Substitutions in a nanobody against a DUF2258 domain

The starting design is a 122-residue nanobody (VHH), modelled against a mostly helical face of a DUF2258 domain-containing protein from Nitrososphaerota. All structures and binding effects described here are computed, and none is measured.

Target sequence: MPKLQTGTVIVGYYATKIRRALFAQNRELLKTGQLEASEVARAAGELNQKLYTALVEKLVLSKGDIVRVEIEYTVENSKIIWNFDSLKVGVYRRVDPDTVEAALKAIRQEKLQVEANG

Starting nanobody: QVQLQESGGGLVQAGGSLRLSCAASGSISSIFAMGWYRQAPGKEREFVATILDDGDAVYADSVKGRFTISRDNAKNTVYLQMNSLKPEDTAVYYCAVIVEPSPFGQPYKQYWGQGTQVTVSS

Structure prediction before any mutation:
């Protein structure tokens, strides 16, 4: 069963990665006309819109956050059919920059004990 | 909303070359794919080649090695360089463009040109 995998990708790019990967995976069917580029666009759009709901609307990820997407599909009668039950999404949020700065401010207040040998 | 301007067709002897152009204009947000199809008299329209915005391209087996598709994203223009032309390449060539209204939008929109005649004499 064909499987589309993005690998590690930022939220700002996942939709583009999916469209291009789906096109590339179906090159042989495109060459023969058994699948059209318009169907690749349609199917990628279907998946990308559902992912937008999860990643942006529900999880409220920022463009720089990281995702990994994996989903199986079939191609039947010149149509791409997603198996949404197989959809797996990894999500990786960056630590808030203000939180990181606060931690850095804490260590900047610490004075290192430097042993004077001379 | 989107207008396609095709050019470059004509009459050429077998073994010759032609270069087709198709410029897209109008209200264009993002062009996913640009491509060429052809239809000979009495035949169904057939796929020739398509190219994505990153340059990844697919060719029909009947034209691979002889035709080269390219695009200029700044000009929203696709080209088809046709070399080693055969009488079997005689057809009306149609430009096709797939536009997505937004990165996450549905539905996509596909636009077709009016066609340009290519005639290859033996």
């Amino acid at each position: 069963m064909p499987k589309l995998q993005t690998g590690t990708v930022i939220v700002g790019y996942y939709a583009t990665k999916i469209r291009r990967a789906l096109f590339a995976q179906n090159r042989e069917l495109l060459k023969t006309g058994q699948l059209e580029a318009s169907e690749v666009a349609r199917a990628a759009g279907e998946l990308n819109q559902k992912l937008y709901t999860a990643l942006v609307e529900k999880l409220v990820l920022s463009k720089g956050d990281i995702v990994r997407v994996e989903i199986e599909y079939t191609v039947e009668n010149s149509k791409i059919i997603w198996n949404f039950d197989s959809l797996k999404v990894g999500v990786y949020r960056r630590v808030d920059p203000d939180t990181v700065e606060a931690a850095l401010k804490a260590i900047r207040q610490e004075k290192l004990q430097v042993e004077a040998n001379g | 909303q989107v207008q396609l301007q095709e050019s470059g067709g004509g009459l050429v002897q077998a073994g010759g070359s032609l270069r087709l152009s198709c410029a897209a204009s109008g209200s264009i947000s993002s062009i996913f794919a640009m491509g060429w199809y052809r239809q000979a008299p009495g035949k169904e329209r057939e796929f020739v080649a398509t190219i994505l915005d990153d340059g990844d391209a697919v060719y029909a087996d009947s034209v691979k090695g002889r035709f080269t598709i390219s695009r200029d994203n700044a000009k929203n223009t696709v080209y088809l360089q046709m070399n080693s032309l055969k009488p079997e390449d005689t057809a009306v060539y149609y430009c096709a463009v797939i536009v997505e209204p937004s990165p996450f939008g549905q539905p996509y929109k596909q636009y077709w040109g009016q066609g340009t005649q290519v005639t290859v004499s033996s």

Residues are numbered sequentially along each chain, without an antibody scheme. The binder's CDR2 lies around target Phe23, with its aspartates pairing with target Arg20 and Arg27. From CDR1, Phe32 touches target Arg19 and Ala41, while the framework meets target Lys31. CDR3 stretches from target Ala37 and Ser38 to Tyr14 and Tyr52. Each round makes one substitution in the binder and compares it with the parent sequence, the best design up to that point.

1. Does p.Gln106Ile improve or worsen binding to the target? Neither; it is predicted to be neutral. The CDR3 glutamine only grazes target Gly45, and isoleucine finds no lasting partner. A hydrophobic side chain probably offers little when it has no surface to cover.

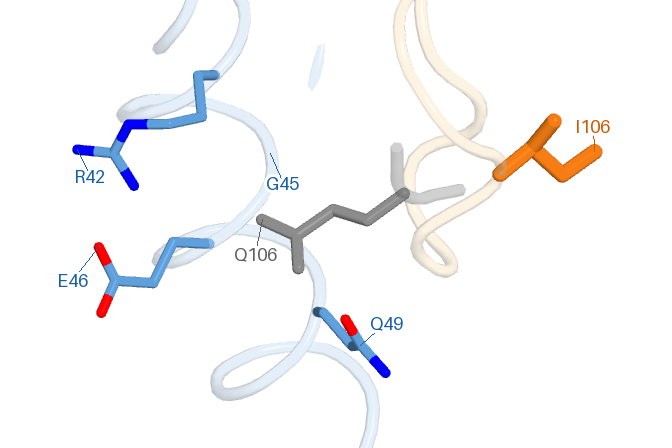
The p.Gln106Ile substitution near target Arg42, Gly45, Glu46 and Gln49, with the old side chain gray, the new one orange and target residues blue. Only one of the repeated predictions is pictured each time, with dashes for its possible hydrogen bonds; the text goes by what most predictions agree on, which may be fewer bonds.

2. Gain, loss or no change from p.Asp56Glu? A predicted loss. In CDR2, either acid rests against target Phe23 and forms a salt bridge with target Arg27, so the contacts do not explain the result. Glutamate's extra length and flexibility may suit this spot less well.

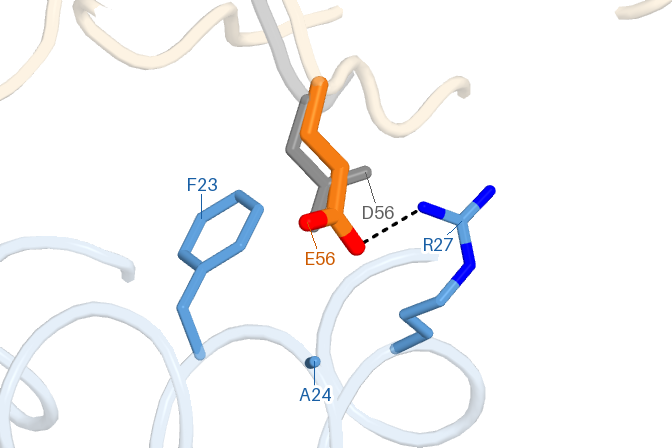
The p.Asp56Glu substitution with target Phe23, Ala24 and Arg27.

3. Is p.Leu52Gly a favourable change for binding? No, it is predicted to be unfavourable. This CDR2 leucine lies against target Arg20 and Phe23, whereas glycine hardly reaches Phe23. Removing the side chain probably leaves a gap and loosens the loop, outweighing new contacts from binder Phe32, Asp61 and Phe104.

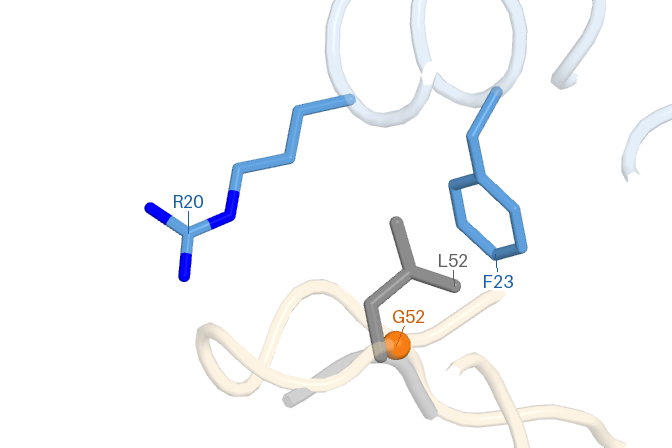
The p.Leu52Gly substitution with target Arg20 and Phe23.

4. Does p.Leu52Met strengthen or weaken binding? Neither, by prediction. Methionine, hydrophobic and similar in size, keeps leucine's contacts with target Arg20 and Phe23. Additional hydrogen bonds, from binder Tyr37 to target Glu36 and binder Gln110 to target Ser38, bring no clear advantage, so leucine stays.

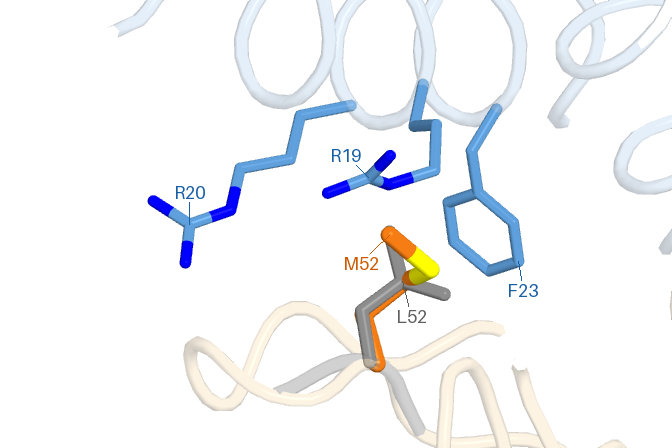
The p.Leu52Met substitution with target Arg19, Arg20 and Phe23.

5. Gain, loss or no change from p.Phe32Leu? A large predicted loss. The CDR1 ring spans target Arg19 and Ala41, but leucine keeps only Arg19. Although a few contacts appear elsewhere, binder Thr50 and Asp56 lose target Phe23, and Leu52 loses target Arg20. The broad ring may therefore help seat CDR2 as well.

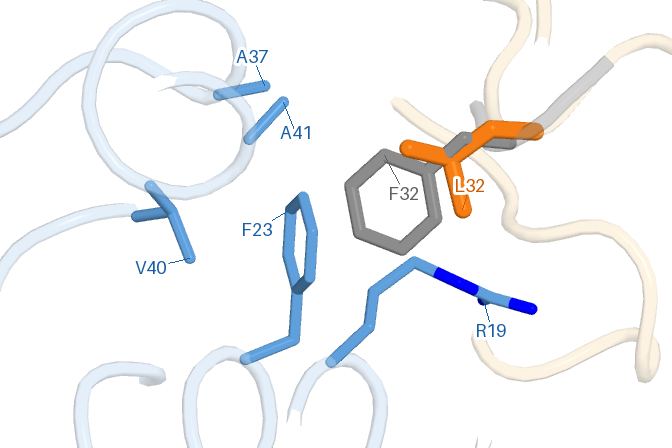
The p.Phe32Leu substitution with target Arg19, Phe23, Ala37, Val40 and Ala41.

6. Would p.Gly105Glu favour binding? It is predicted to be neither helpful nor harmful. Glycine and glutamate alike only brush target Gln49 from this CDR3 position. The added charge finds no partner and probably remains in solvent.

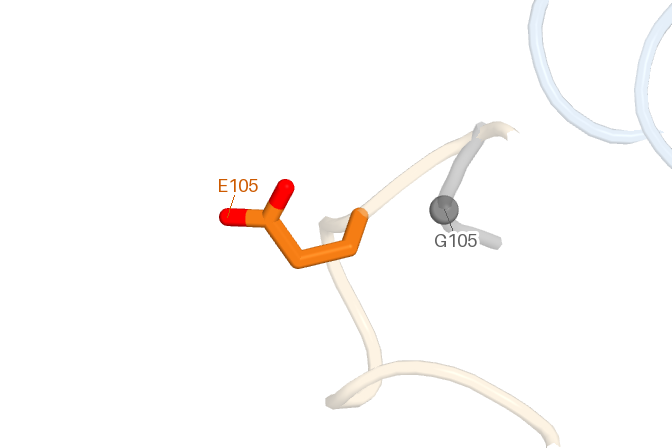
The p.Gly105Glu substitution, with no target residue near enough to be drawn.

7. Does p.Ile98Val improve or worsen binding? It improves predicted binding, and the variant becomes the parent sequence. Valine keeps this CDR3 position's contacts with target Ala37 and Ser38 using one carbon fewer. Binder Phe32 now reaches target Phe23, Gln110 touches and hydrogen-bonds to target Ser38, and binder Lys64 no longer sits close to the like-charged target Lys31. The smaller side chain may let the surfaces settle together better.

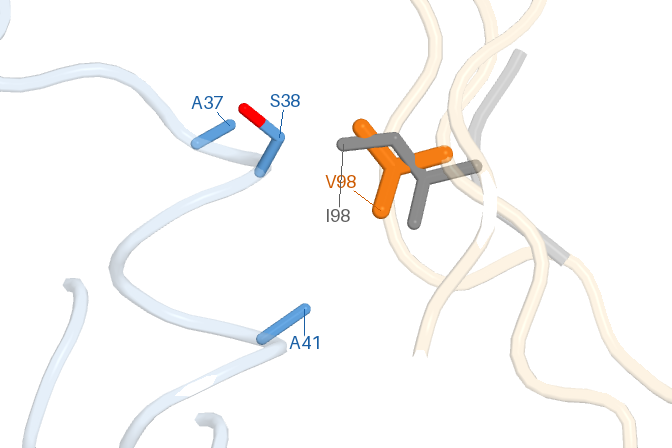
The p.Ile98Val substitution with target Ala37, Ser38 and Ala41.

8. Gain, loss or no change from p.Phe32Met? A large loss in the prediction. In the parent sequence the ring sits among target Arg19, Phe23, Val40 and Ala41. With methionine the binder cannot be placed reliably, so its contacts are unknown. Together with round 5, this suggests that the site needs a flat aromatic shape as well as hydrophobicity.

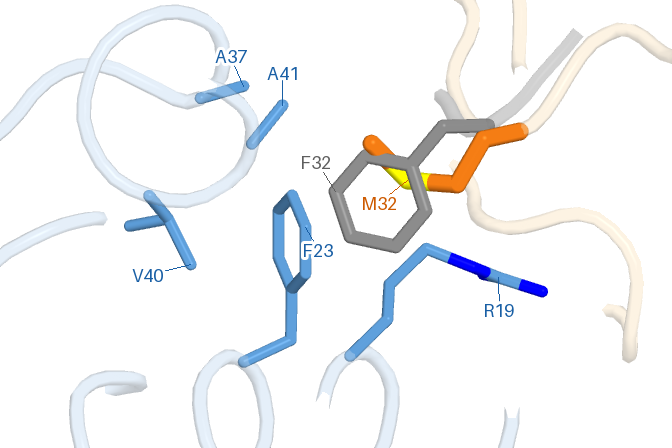
The p.Phe32Met substitution with target Arg19, Phe23, Ala37, Val40 and Ala41.

9. Is p.Glu100Ile a favourable change? Yes, it is predicted to be, and it joins Val98 in the parent sequence. The CDR3 glutamate both touches target Arg19 and forms a salt bridge with it; isoleucine keeps only the touch. Binder Gln110 also lies less closely against target Ser38. Covering arginine's hydrocarbon stem may be worth more here than a charge pair, which costs both partners some of their surrounding water.

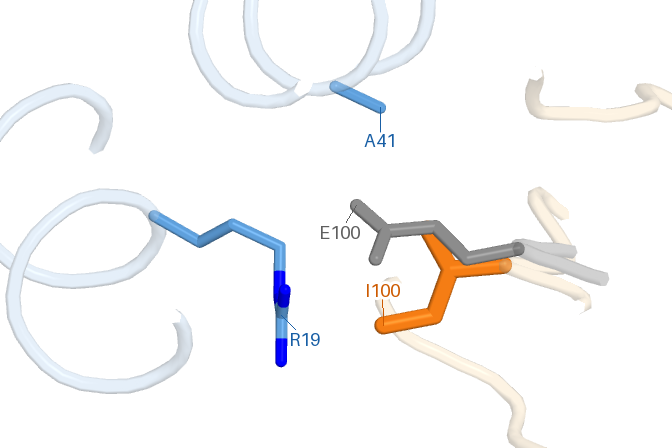
The p.Glu100Ile substitution with target Arg19 and Ala41.

10. Does p.Tyr59Phe help or hinder binding? Neither; the prediction is about the same. Both rings make only glancing contact with target Lys31 from CDR2, so the tyrosine hydroxyl appears to contribute little to the interface.

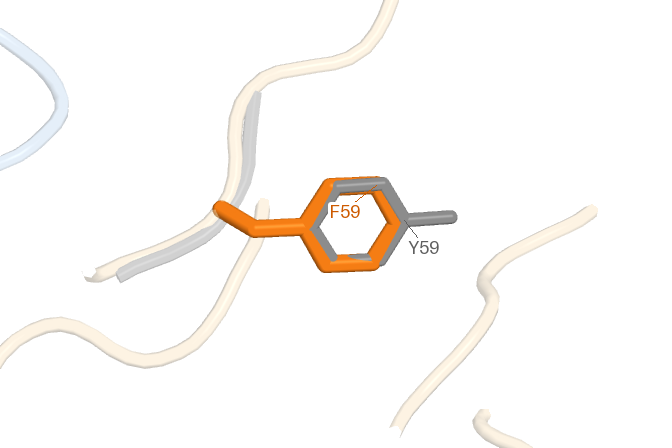
The p.Tyr59Phe substitution, with no target residue close enough to show.

11. Gain, loss or no change from p.Val98Glu? A computed loss. Glutamate keeps target Ala37 and Ser38 and adds Ala41. Binder Tyr108 gains a hydrogen bond to the backbone of target Ser38, while Gln110 loses its bond to that residue. The likely cost is a larger, charged group pressed against small residues that cannot balance its charge.

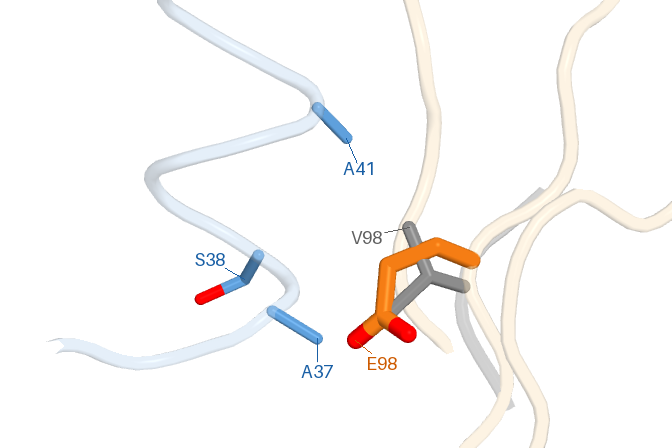
The p.Val98Glu substitution with target Ala37, Ser38 and Ala41.

12. Would p.Leu52Thr favour binding? It is predicted to be neutral. Threonine gives up target Arg20 but stays against Phe23. Since leucine, methionine and threonine all serve and glycine does not, covering Phe23 seems to be this position's main job.

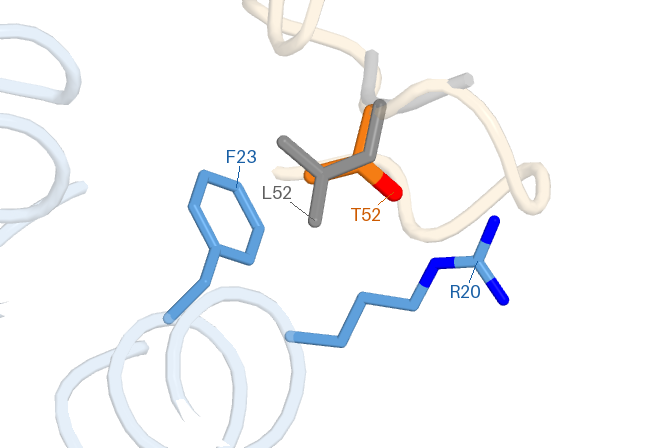
The p.Leu52Thr substitution with target Arg20 and Phe23.

13. Does p.Asp54Tyr improve or worsen binding? It worsens predicted binding. Tyrosine still touches target Arg20 from CDR2 but cannot replace aspartate's salt bridge, and binder Leu52 loses Arg20 too. In contrast to round 9, the charge pair appears valuable: neighbouring arginines need not prefer the same partner.

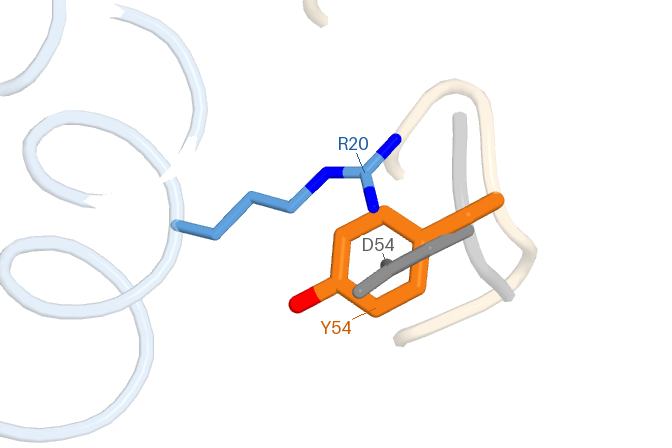
The p.Asp54Tyr substitution with target Arg20.

14. Gain, loss or no change from p.Gln110Asn? No appreciable change is predicted. The CDR3 glutamine hydrogen-bonds to target Ser38, while the shorter asparagine simply rests against it. That bond seems dispensable, so its loss alone is unlikely to explain round 11.

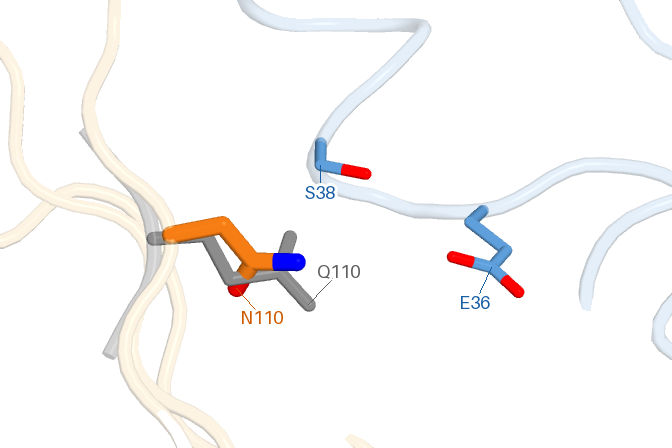
The p.Gln110Asn substitution with target Glu36 and Ser38.

15. Is p.Gly105Ser favourable for binding? Neither favourable nor harmful, as modelled. Glycine now skims target Gly45, and serine does the same. As in round 6, this edge of CDR3 accepts a side chain without making evident use of it.

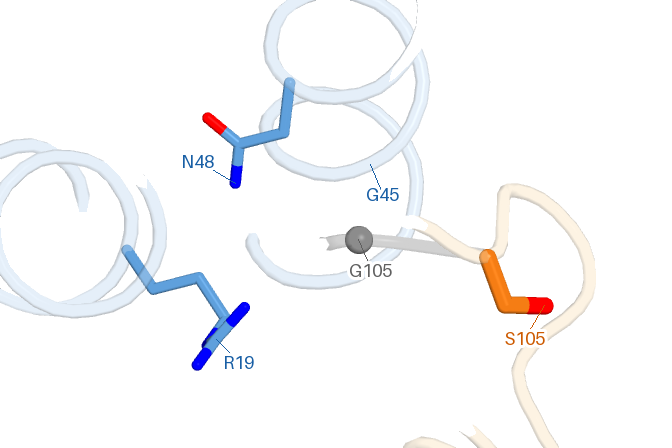
The p.Gly105Ser substitution with target Arg19, Gly45 and Asn48.

16. Does p.Ala33Met strengthen or weaken binding? It weakens it in the prediction. The CDR1 alanine scarcely meets target Ala37, whereas methionine reaches Phe23, Ala37 and Val40. However, binder Phe32 loses target Phe23 and Val40, and Val98 loses target Ala37. Methionine apparently displaces neighbours that fit those surfaces better.

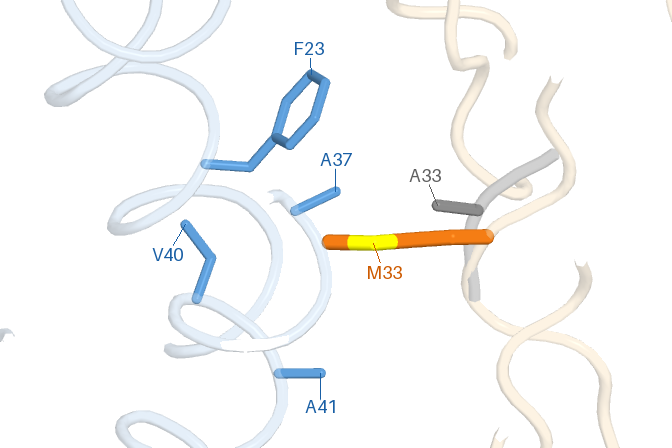
The p.Ala33Met substitution with target Phe23, Ala37, Val40 and Ala41.

17. Gain, loss or no change from p.Tyr108Gln? Essentially no predicted change. The CDR3 tyrosine covers target Ser38, Ala41 and Arg42, and glutamine holds none of them consistently. Binder Pro107 takes up Ala41 and Arg42, and Gln110 settles against Ser38, which may compensate. The parent sequence keeps tyrosine.

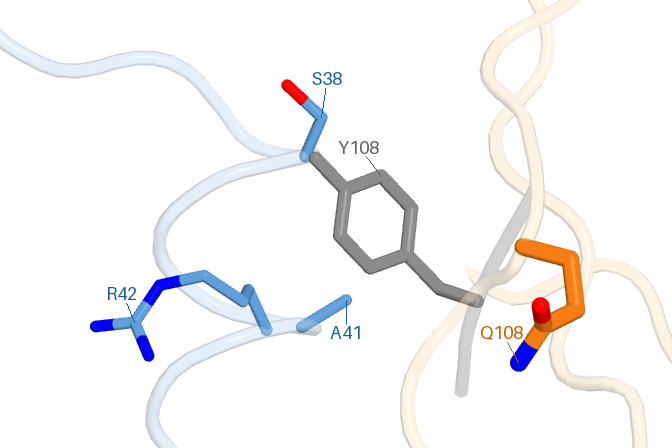
The p.Tyr108Gln substitution with target Ser38, Ala41 and Arg42.

18. Would p.Thr50Glu favour binding? No, it is predicted to be strongly unfavourable. The CDR2 threonine sits against target Phe23, and the glutamate variant yields no dependable binding arrangement to inspect. A longer, charged side chain is plausibly hard to accommodate beside that hydrophobic ring.

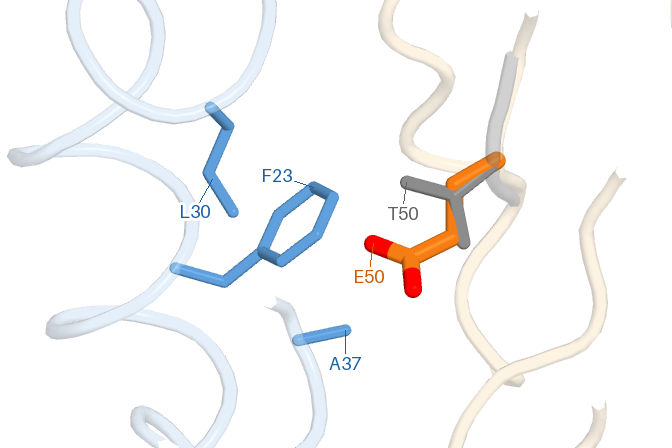
The p.Thr50Glu variant overlaid on the earlier design's pose, with target Phe23, Leu30 and Ala37.

19. Does p.Ala57Tyr improve or worsen binding? Neither; it is computed to be neutral. This CDR2 residue hydrogen-bonds to target Arg27 through its backbone, which tyrosine preserves. The ring adds no contact, and binder Leu52 loses target Arg20 without evident cost, consistent with round 12.

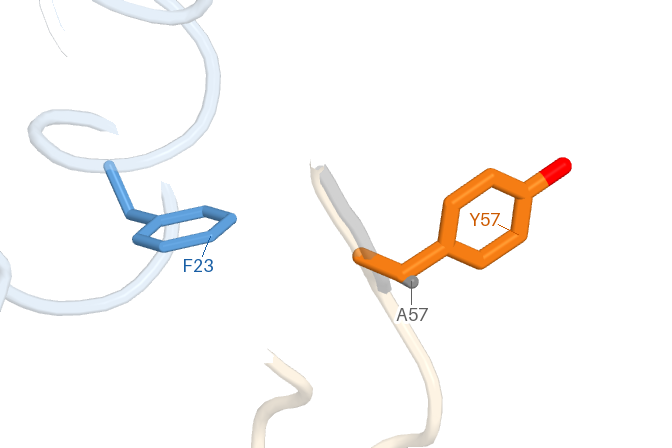
The p.Ala57Tyr substitution with target Phe23.

The best design overall is p.Ile98Val + p.Glu100Ile. Its predicted binding is far better than the starting design's, and its interface is modelled with confidence.

Final nanobody: QVQLQESGGGLVQAGGSLRLSCAASGSISSIFAMGWYRQAPGKEREFVATILDDGDAVYADSVKGRFTISRDNAKNTVYLQMNSLKPEDTAVYYCAVVVIPSPFGQPYKQYWGQGTQVTVSS

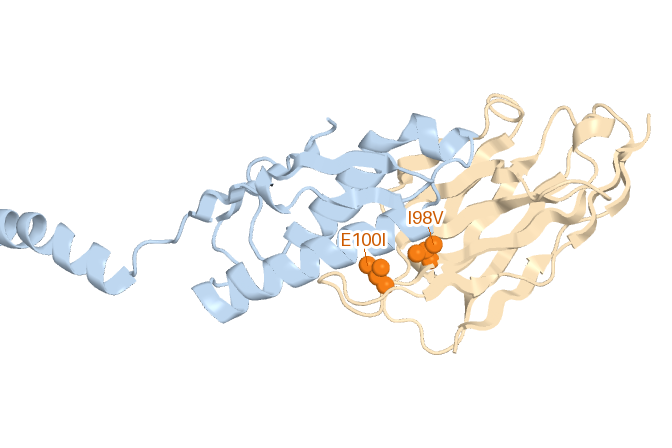
The whole final complex, with the target pale blue, the binder pale orange and the side chains that differ from the start as orange spheres.

The predictions favour a binder that fits closely over target Phe23, Ala37, Val40 and Ala41. That means the aromatic Phe32, a small Ala33 that leaves it room, a compact uncharged Thr50, and enough side chain at position 52 to cover Phe23. In CDR3 they favour valine at 98 against target Ala37 and Ser38, and hydrophobic isoleucine at 100 against target Arg19. Target Arg20 and Arg27 appear to prefer acidic partners, supplied by Asp54 and Asp56.

Other binder residues contribute modelled contacts but are never varied. These include Asp53 at target Arg20, Phe47 and Val58 at Leu30 and Lys31, Asp61 at Lys31, Arg45 at Glu36, and Phe104 at Tyr14, Ala15 and Tyr52. Binder positions 57, 59, 105, 106, 108 and 110 tolerate the substitutions tried, without gain.

The predictions argue against replacing the ring at 32 with a flexible chain, crowding it from 33, placing glutamate at 50 or 98, stripping 52 to glycine, removing the charge at 54 or lengthening the acid at 56.